Mutating a nanobody against the phosphocarrier protein HPr

The starting design is a 118-residue nanobody whose three CDR loops sit against a mostly helical face of HPr from an unclassified Candidatus Omnitrophota bacterium.

Target: MDSSTLVGMVVEHAETTQAKRSITVPCRLGMHLRVAALVVTMARNFQSDIQLCSNRLCVSAKSMLGMLELAAVRGKRLSLVARGADADRAVQVIADLFESKDVLCKGELTDEEVVDGHA

Starting nanobody: QVKLEESGGGLVQAGGSLRLSCAASGRTFGIIRMGWFRQTPGKERELVAAIDILDGDTHYADSVKGRFTISRDNAKSTVYLQMNSLKPEDTAVYYCAAKEIKSTYSYWGPGTQVTVSS

Backbone model:
Amino acid sequence: MDSSTLVGMVVEHAETTQAKRSITVPCRLGMHLRVAALVVTMARNFQSDIQLCSNRLCVSAKSMLGMLELAAVRGKRLSLVARGADADRAVQVIADLFESKDVLCKGELTDEEVVDGHA
Amino acid sequence: QVKLEESGGGLVQAGGSLRLSCAASGRTFGIIRMGWFRQTPGKERELVAAIDILDGDTHYADSVKGRFTISRDNAKSTVYLQMNSLKPEDTAVYYCAAKEIKSTYSYWGPGTQVTVSS
């Protein structure tokens, strides 16, 4: 079952690089248009295939449509997976981006700046 | 490894203009901000201008706002500093610098001298 199912993937070789890391969506407004665009822009710098997975839904981090289809909200845990020659570096850089709220969520109102009646 | 190299420095009279260029080479894919610092004799190095690589936002020291413009070409390999209305106090060694996510500026060019005479 395993030999032909991996033909289209580089993982068939013993030295195929794969990297995986858990990340959490940090932005108050979730994975909206600007956040998705920043992730896509960074991800496209890498040769590796890069995915973000929410439960069973996996999307390419290089696809704007895919990123928006995740509909990930603040605090949602996602699995970041990369496969390719630069997979380790890709996972590190993108995980660091998700950990850098001041970069990824720039321009959002803070919780202290939000005026609402939702209690 | 990222390598930065400045060009365009020199001697100019007050009120004149110069354009500095910074060419970046190597593994640049982790860089999120590039900028220009300057250092005058007897003072600490100070940020002059920076540009965020992901969204193009620019940042300026108050002392150069309205006179200096940072920009980047679409190929993402070169950052420019257009310096207009130069003053003698702009005289300094100008350094191109770049930073990765979650780090300080860790890549630096060798610097280029800008001298503004009165």

Residues are numbered sequentially along each chain, not by an antibody scheme. CDR1 lies against target Asn45, Phe46 and Arg89, CDR2 meets Arg34, Met42 and Lys106, and CDR3 reaches Arg89, Asp96, Leu97 and Glu99. All structures and binding outcomes here are computed, not measured. Mutations are always in the nanobody, and each design is compared with its parent, the best design so far.

Q: Asp55 in CDR2 forms salt bridges with target Arg34 and Lys106. Do the predictions make D55E worth pursuing?

A: No, modelled binding is worse, with no reliable pose. Glutamate keeps the charge, so its extra length may be the problem.

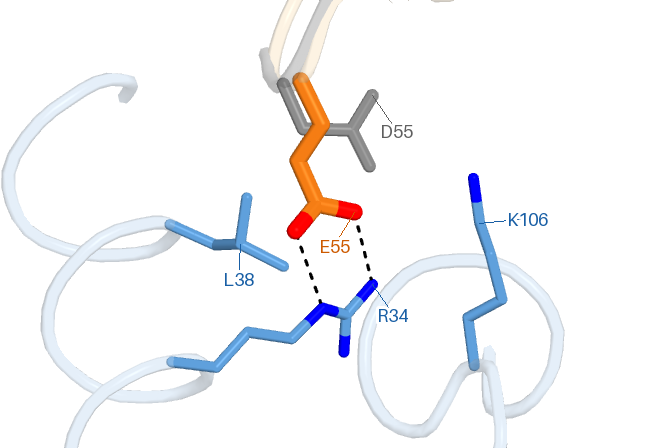
D55E with target Arg34, Leu38 and Lys106, showing the old side chain in gray, the new in orange and the target's residues in blue. Throughout, dashed lines are the polar contacts of just the one model drawn; the description keeps to bonds found in a majority of the models.

Q: Asp52 in CDR2 pairs with target Lys106, and Lys102 in CDR3 with target Asp96 and Glu99. Predict the consequence of D52Y plus K102P.

A: Probably far weaker engagement, and the complex is uncertain. Both mutations remove charge pairs, and proline also constrains the backbone, but their effects cannot be separated.

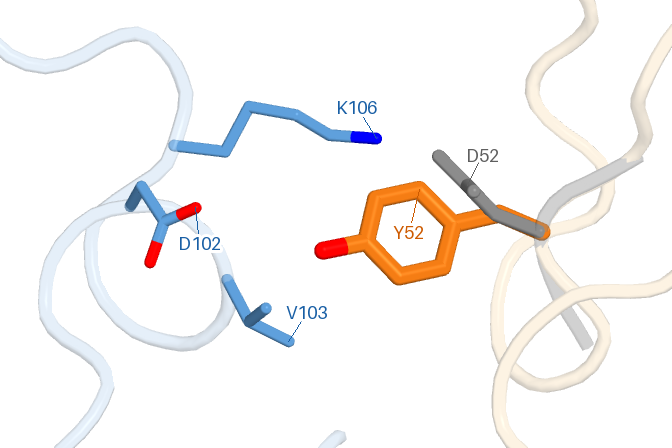
D52Y, laid onto the parent's pose, with target Asp102, Val103 and Lys106.

Q: Glu100 in CDR3 makes a salt bridge with target Arg89. Does E100D weaken predicted binding?

A: Yes, it does, and the nanobody's placement becomes doubtful. The shorter aspartate may not reach the arginine.

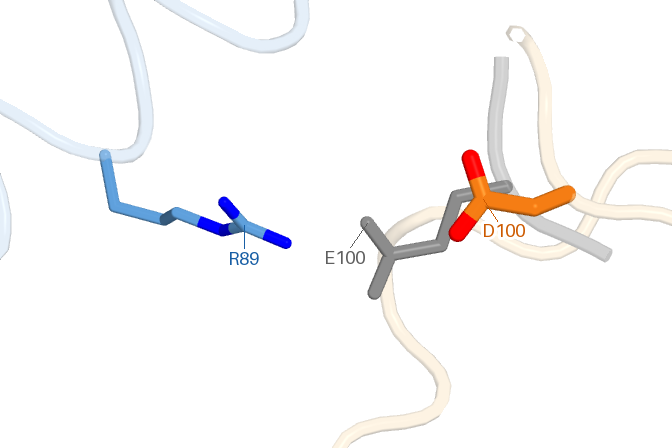
E100D with target Arg89.

Q: Gly30 in CDR1 grazes target Arg89 and Val93, while Asp57 in CDR2 pairs with target Lys106. Is modelled binding gained or reduced with G30S plus D57S?

A: Reduced, with no dependable pose. The missing charge at 57, crowding at 30, or both could be responsible.

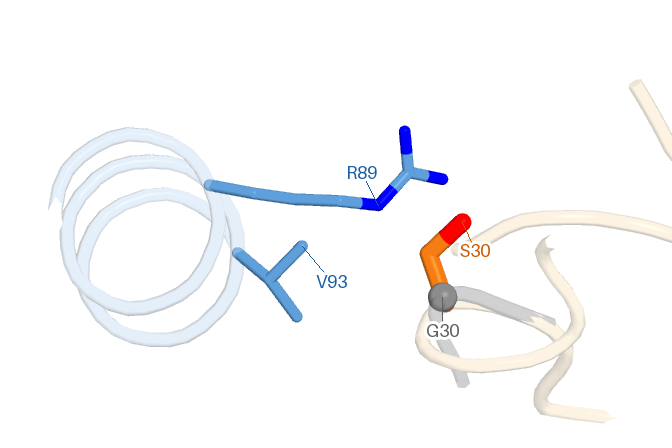
G30S with target Arg89 and Val93.

Q: Asp55 bridges target Arg34 and Lys106, and Ile101 in CDR3 rests on target Asp96 and Leu97. Would D55S plus I101G be expected to bind less well than the parent?

A: Yes, less well, and the pose is unresolved. Losing an acid and a hydrophobic side chain together plausibly loosens two loops.

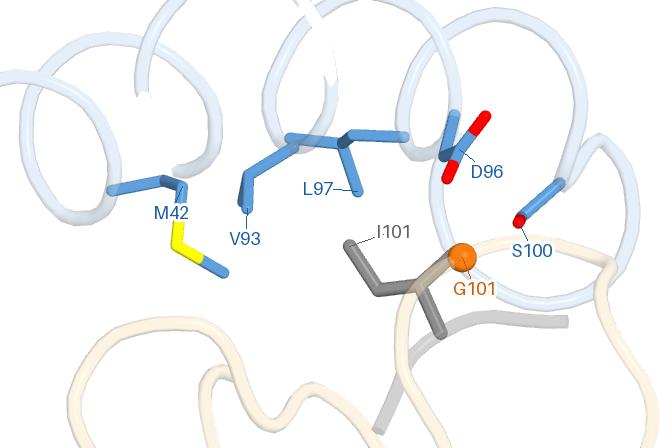
I101G with target Met42, Val93, Asp96, Leu97 and Ser100.

Q: Asp57 pairs with target Lys106, and Glu100 with target Arg89. Is D57S plus E100Q predicted to strengthen or weaken binding?

A: Predicted to weaken it, leaving no trustworthy pose. Both replacements can hydrogen-bond, but neither offers the negative charge these basic partners seem to favor.

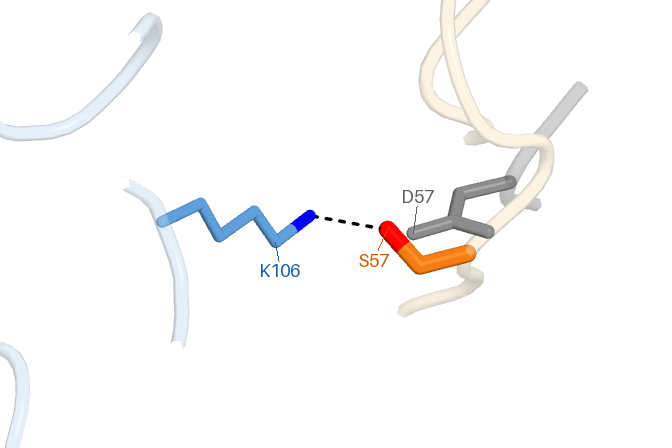
D57S with target Lys106.

Q: Ile101 lies against target Asp96 and Leu97. Is I101Y worth pursuing for predicted binding?

A: No, it is predicted to bind far worse, with no clear placement. Tyrosine may be too bulky to fit against this helix.

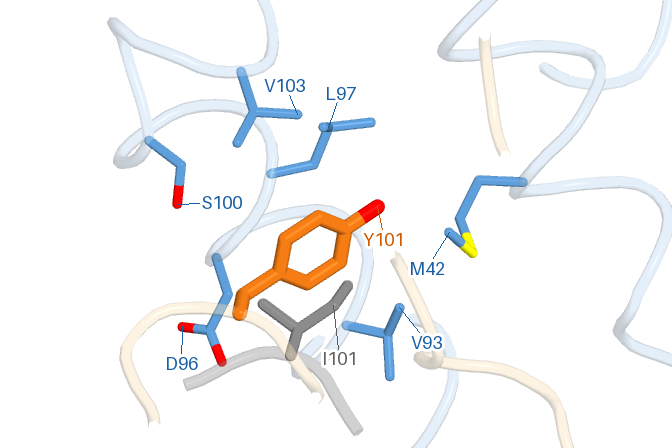
I101Y with target Met42, Val93, Asp96, Leu97, Ser100 and Val103.

Q: Predict the consequence of I101F, which replaces the same isoleucine on target Asp96 and Leu97.

A: Probably weaker engagement, again without a reliable pose. Phenylalanine lacks tyrosine's hydroxyl, so the ring itself seems to fit poorly.

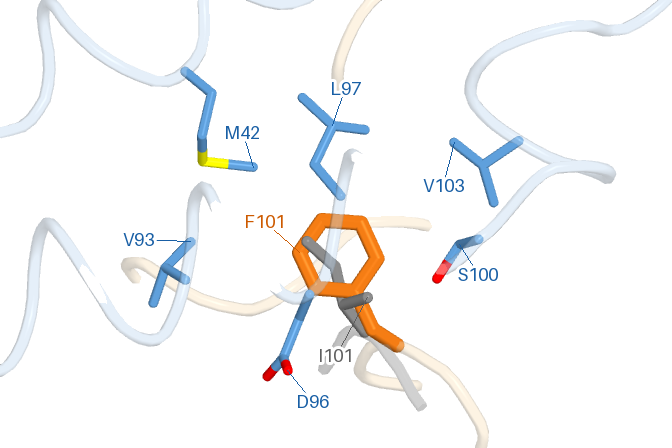
I101F with target Met42, Val93, Asp96, Leu97, Ser100 and Val103.

Q: Arg27 in CDR1 has no consistent contact with the target. Does R27D weaken modelled binding?

A: No, it strengthens it, and this design becomes the parent. Asp27 forms a salt bridge with target Arg89, and Ile101 gains packing on target Val93. Reversing the charge likely turns a mild repulsion into attraction.

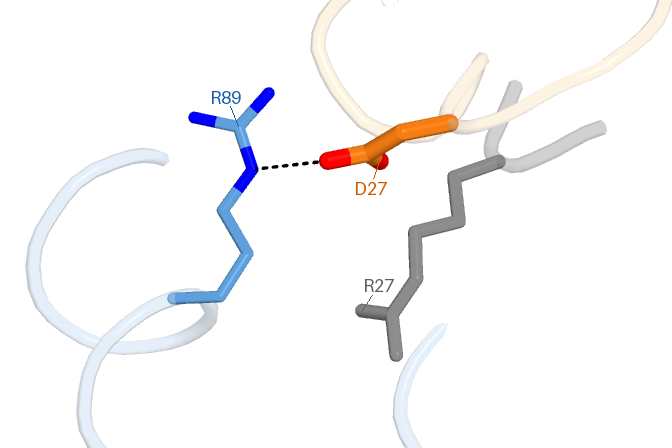
R27D with target Arg89.

Q: Phe29 in CDR1 leans on target Asn45 and Phe46. Is predicted binding gained or reduced with F29H?

A: Neither; it is about the same, so the parent stays. His29 keeps both contacts and hydrogen-bonds to the Asn45 backbone, while Ile101 loses target Val93. The gain and loss may cancel.

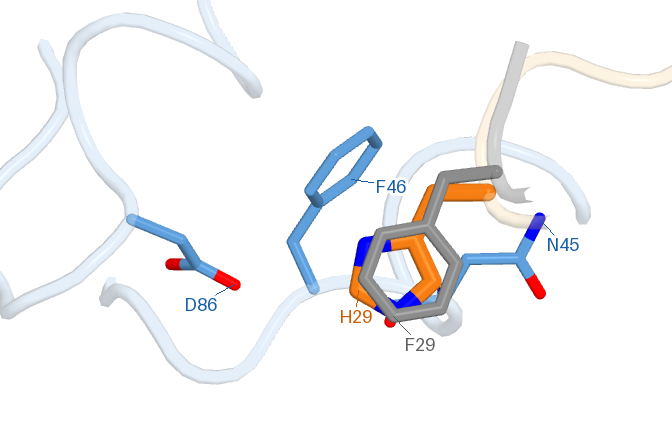
F29H with target Asn45, Phe46 and Asp86.

Q: Asp57 forms a salt bridge with target Lys106. Would D57N be expected to bind less well than the parent?

A: Yes, less well. Asn57 holds no lasting contact, and Leu54 loses target Thr41, though Lys102 gains packing on target Glu99. Asparagine is nearly aspartate's shape, which suggests that the charge matters.

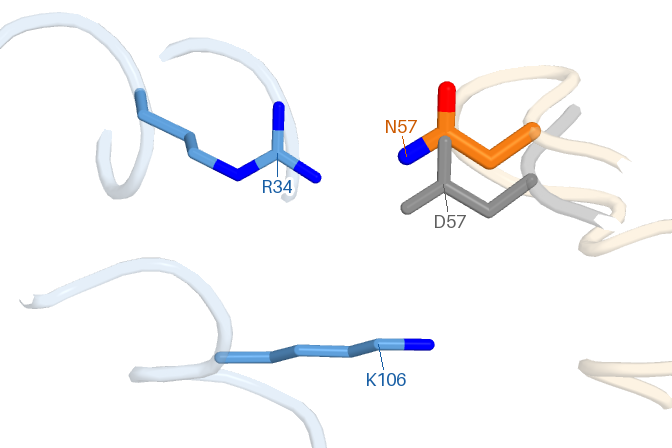
D57N with target Arg34 and Lys106.

Q: Asp27 pairs with target Arg89, and Lys102 with target Asp96 and Glu99. Is D27E plus K102I predicted to strengthen or weaken binding?

A: Predicted to weaken it greatly, with an uncertain pose. Isoleucine cannot pair with the two acids, though the longer side chain at 27 may contribute too.

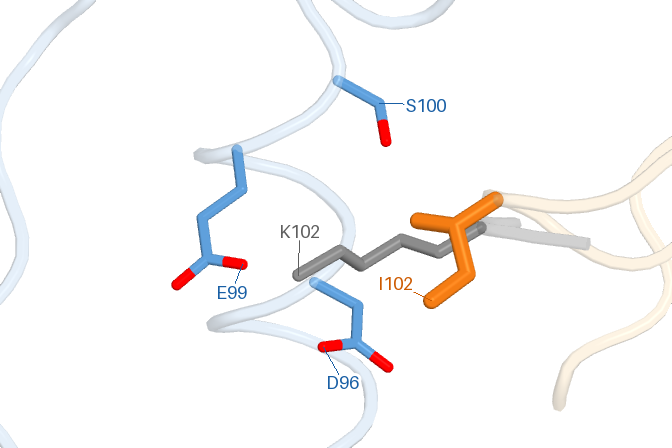
K102I with target Asp96, Glu99 and Ser100.

Q: Phe29 rests on target Asn45 and Phe46. Do the predictions make F29A worth pursuing?

A: Yes, modelled binding is better, and this is the new parent. Ala29 still touches Phe46 and hydrogen-bonds to Asn45 through backbone, although Ile101 loses target Val93. Histidine also made a hydrogen bond without improving the design, so alanine's small size may be what helps the loop settle.

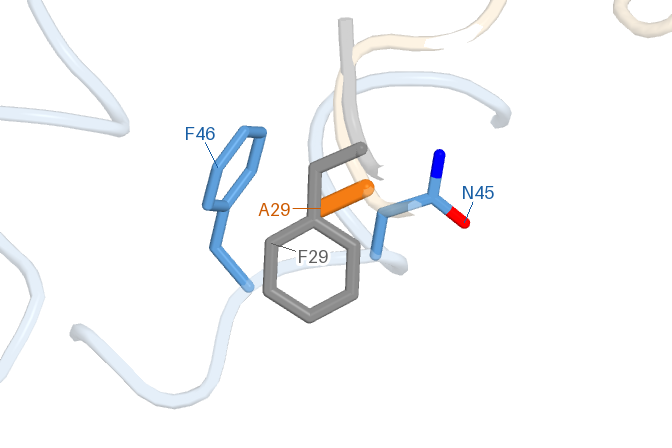
F29A with target Asn45 and Phe46.

Q: Ile53 in CDR2 makes no regular target contact, and Ile101 sits on target Asp96 and Leu97. Predict the consequence of I53L plus I101V.

A: Probably stronger engagement, and both mutations carry forward. Leu53 brushes target Thr41, Val101 keeps both contacts, and nanobody Ile32 gains packing on target Val103. The loops may seat more snugly, but neither mutation can be credited alone.

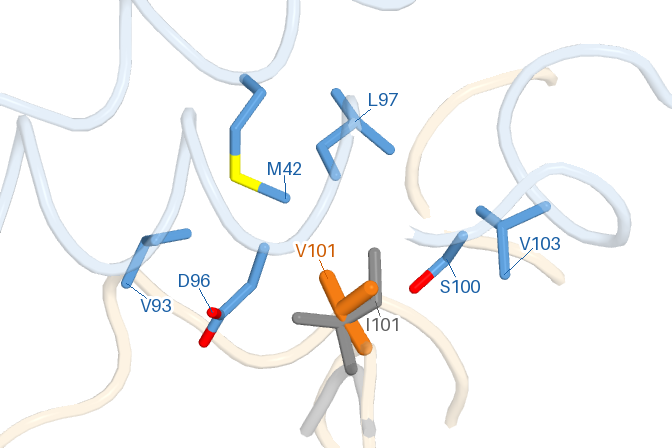
I101V with target Met42, Val93, Asp96, Leu97, Ser100 and Val103.

Q: Leu54 in CDR2 covers target Thr41 and Met42. Does L54V weaken predicted binding?

A: Yes, it does. Val54 keeps both contacts and adds target Leu38, so the contacts do not explain the decline. Leucine's shape may simply fit better.

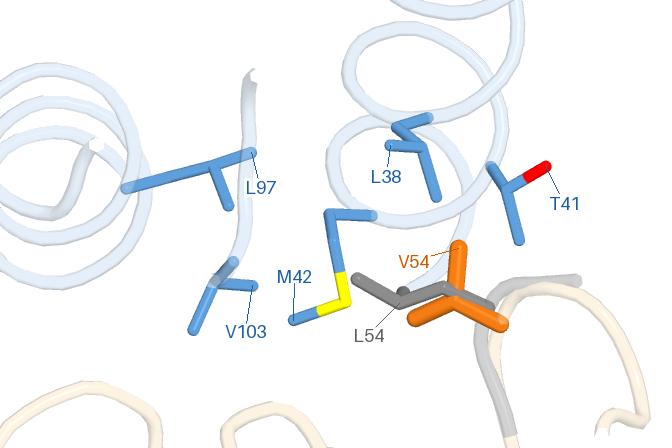
L54V with target Leu38, Thr41, Met42, Leu97 and Val103.

Q: Asp55 bridges target Arg34 and Lys106, while Lys102 bridges target Asp96 and Glu99. Is modelled binding gained or reduced with D55N plus K102L?

A: Reduced, and the nanobody shifts. Asn55 only skims target Leu38, Leu54 now packs there, and Leu102 lies on target Asp96 and Ser100. Both mutated positions lose their salt bridges, and Asp52 and Asp57 also let go of Lys106. The new packing apparently cannot replace this charge network.

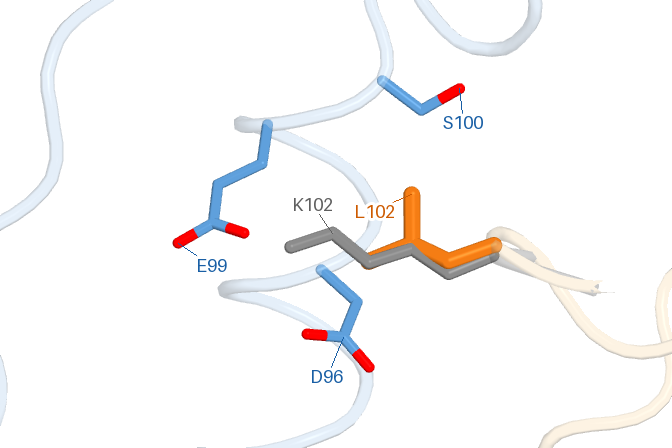
K102L with target Asp96, Glu99 and Ser100.

Q: Gly30 lightly touches target Met42, Arg89 and Val93, and Leu53 grazes target Thr41. Would G30L plus L53F be expected to bind less well than the parent?

A: Yes, far less well. Leu30 packs on target Asn45, Phe46 and Val93, but Ala29 loses Phe46. Phe53 finds no stable contact, and Leu54 trades Thr41 for target Leu38. Added bulk at either position may displace its neighbors.

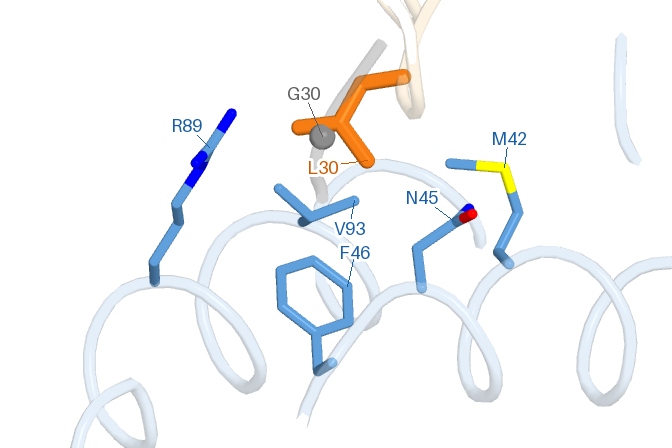
G30L with target Met42, Asn45, Phe46, Arg89 and Val93.

Q: Leu54 packs against target Thr41 and Met42, and Val101 against target Asp96 and Leu97. Is L54N plus V101I predicted to strengthen or weaken binding?

A: Predicted to weaken it greatly. Both positions keep their contacts, with Asn54 adding target Leu38 and Ile101 adding target Val93, so contacts alone give no explanation. A polar amide may suit the largely hydrophobic patch poorly, though undoing the valine could also matter.

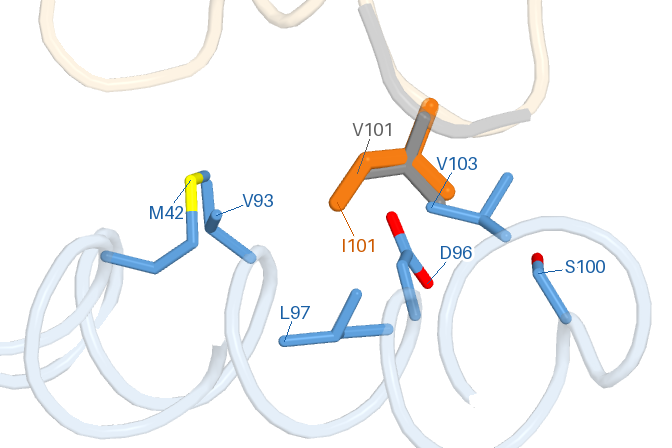
V101I with target Met42, Val93, Asp96, Leu97, Ser100 and Val103.

The best design carries R27D, F29A, I53L and I101V. It is predicted to bind far better than the starting nanobody, with a confidently modelled interface.

Final nanobody: QVKLEESGGGLVQAGGSLRLSCAASGDTAGIIRMGWFRQTPGKERELVAAIDLLDGDTHYADSVKGRFTISRDNAKSTVYLQMNSLKPEDTAVYYCAAKEVKSTYSYWGPGTQVTVSS

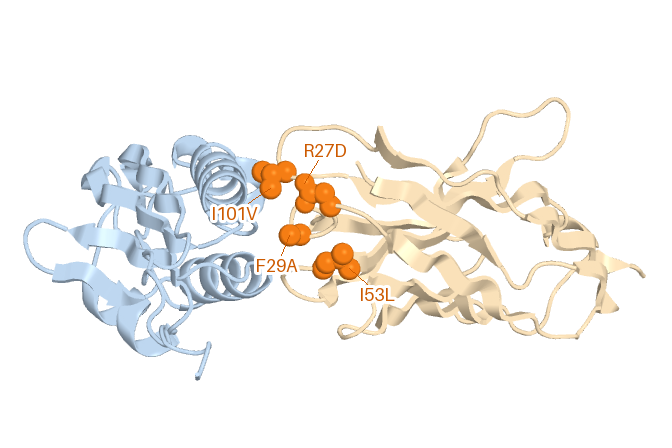
The final complex, with the target in pale blue, the nanobody in pale orange and side chains that differ from the start as orange spheres.

Against this target, the predictions favor complementary charges around compact hydrophobic packing. Nanobody Asp52, Asp55 and Asp57 gather at target Lys106, with Asp55 also reaching Arg34. Asp27 and Glu100 pair with target Arg89, and Lys102 with target Asp96 and Glu99. The favored packing puts Ala29 at target Asn45 and Phe46, Ile32 on Met42 and Val103, Leu54 on Thr41 and Met42, and Val101 on Asp96 and Leu97, with valine's support coming alongside Leu53.

The predictions discourage removing these charges, changing the length of the acids at 55 and 100, replacing Leu54 with valine and putting aromatic rings at 101. Paired mutations also suggest keeping glycine at 30 and avoiding a ring at 53. Throughout, fit and charge appear to matter more than simply touching more of the target.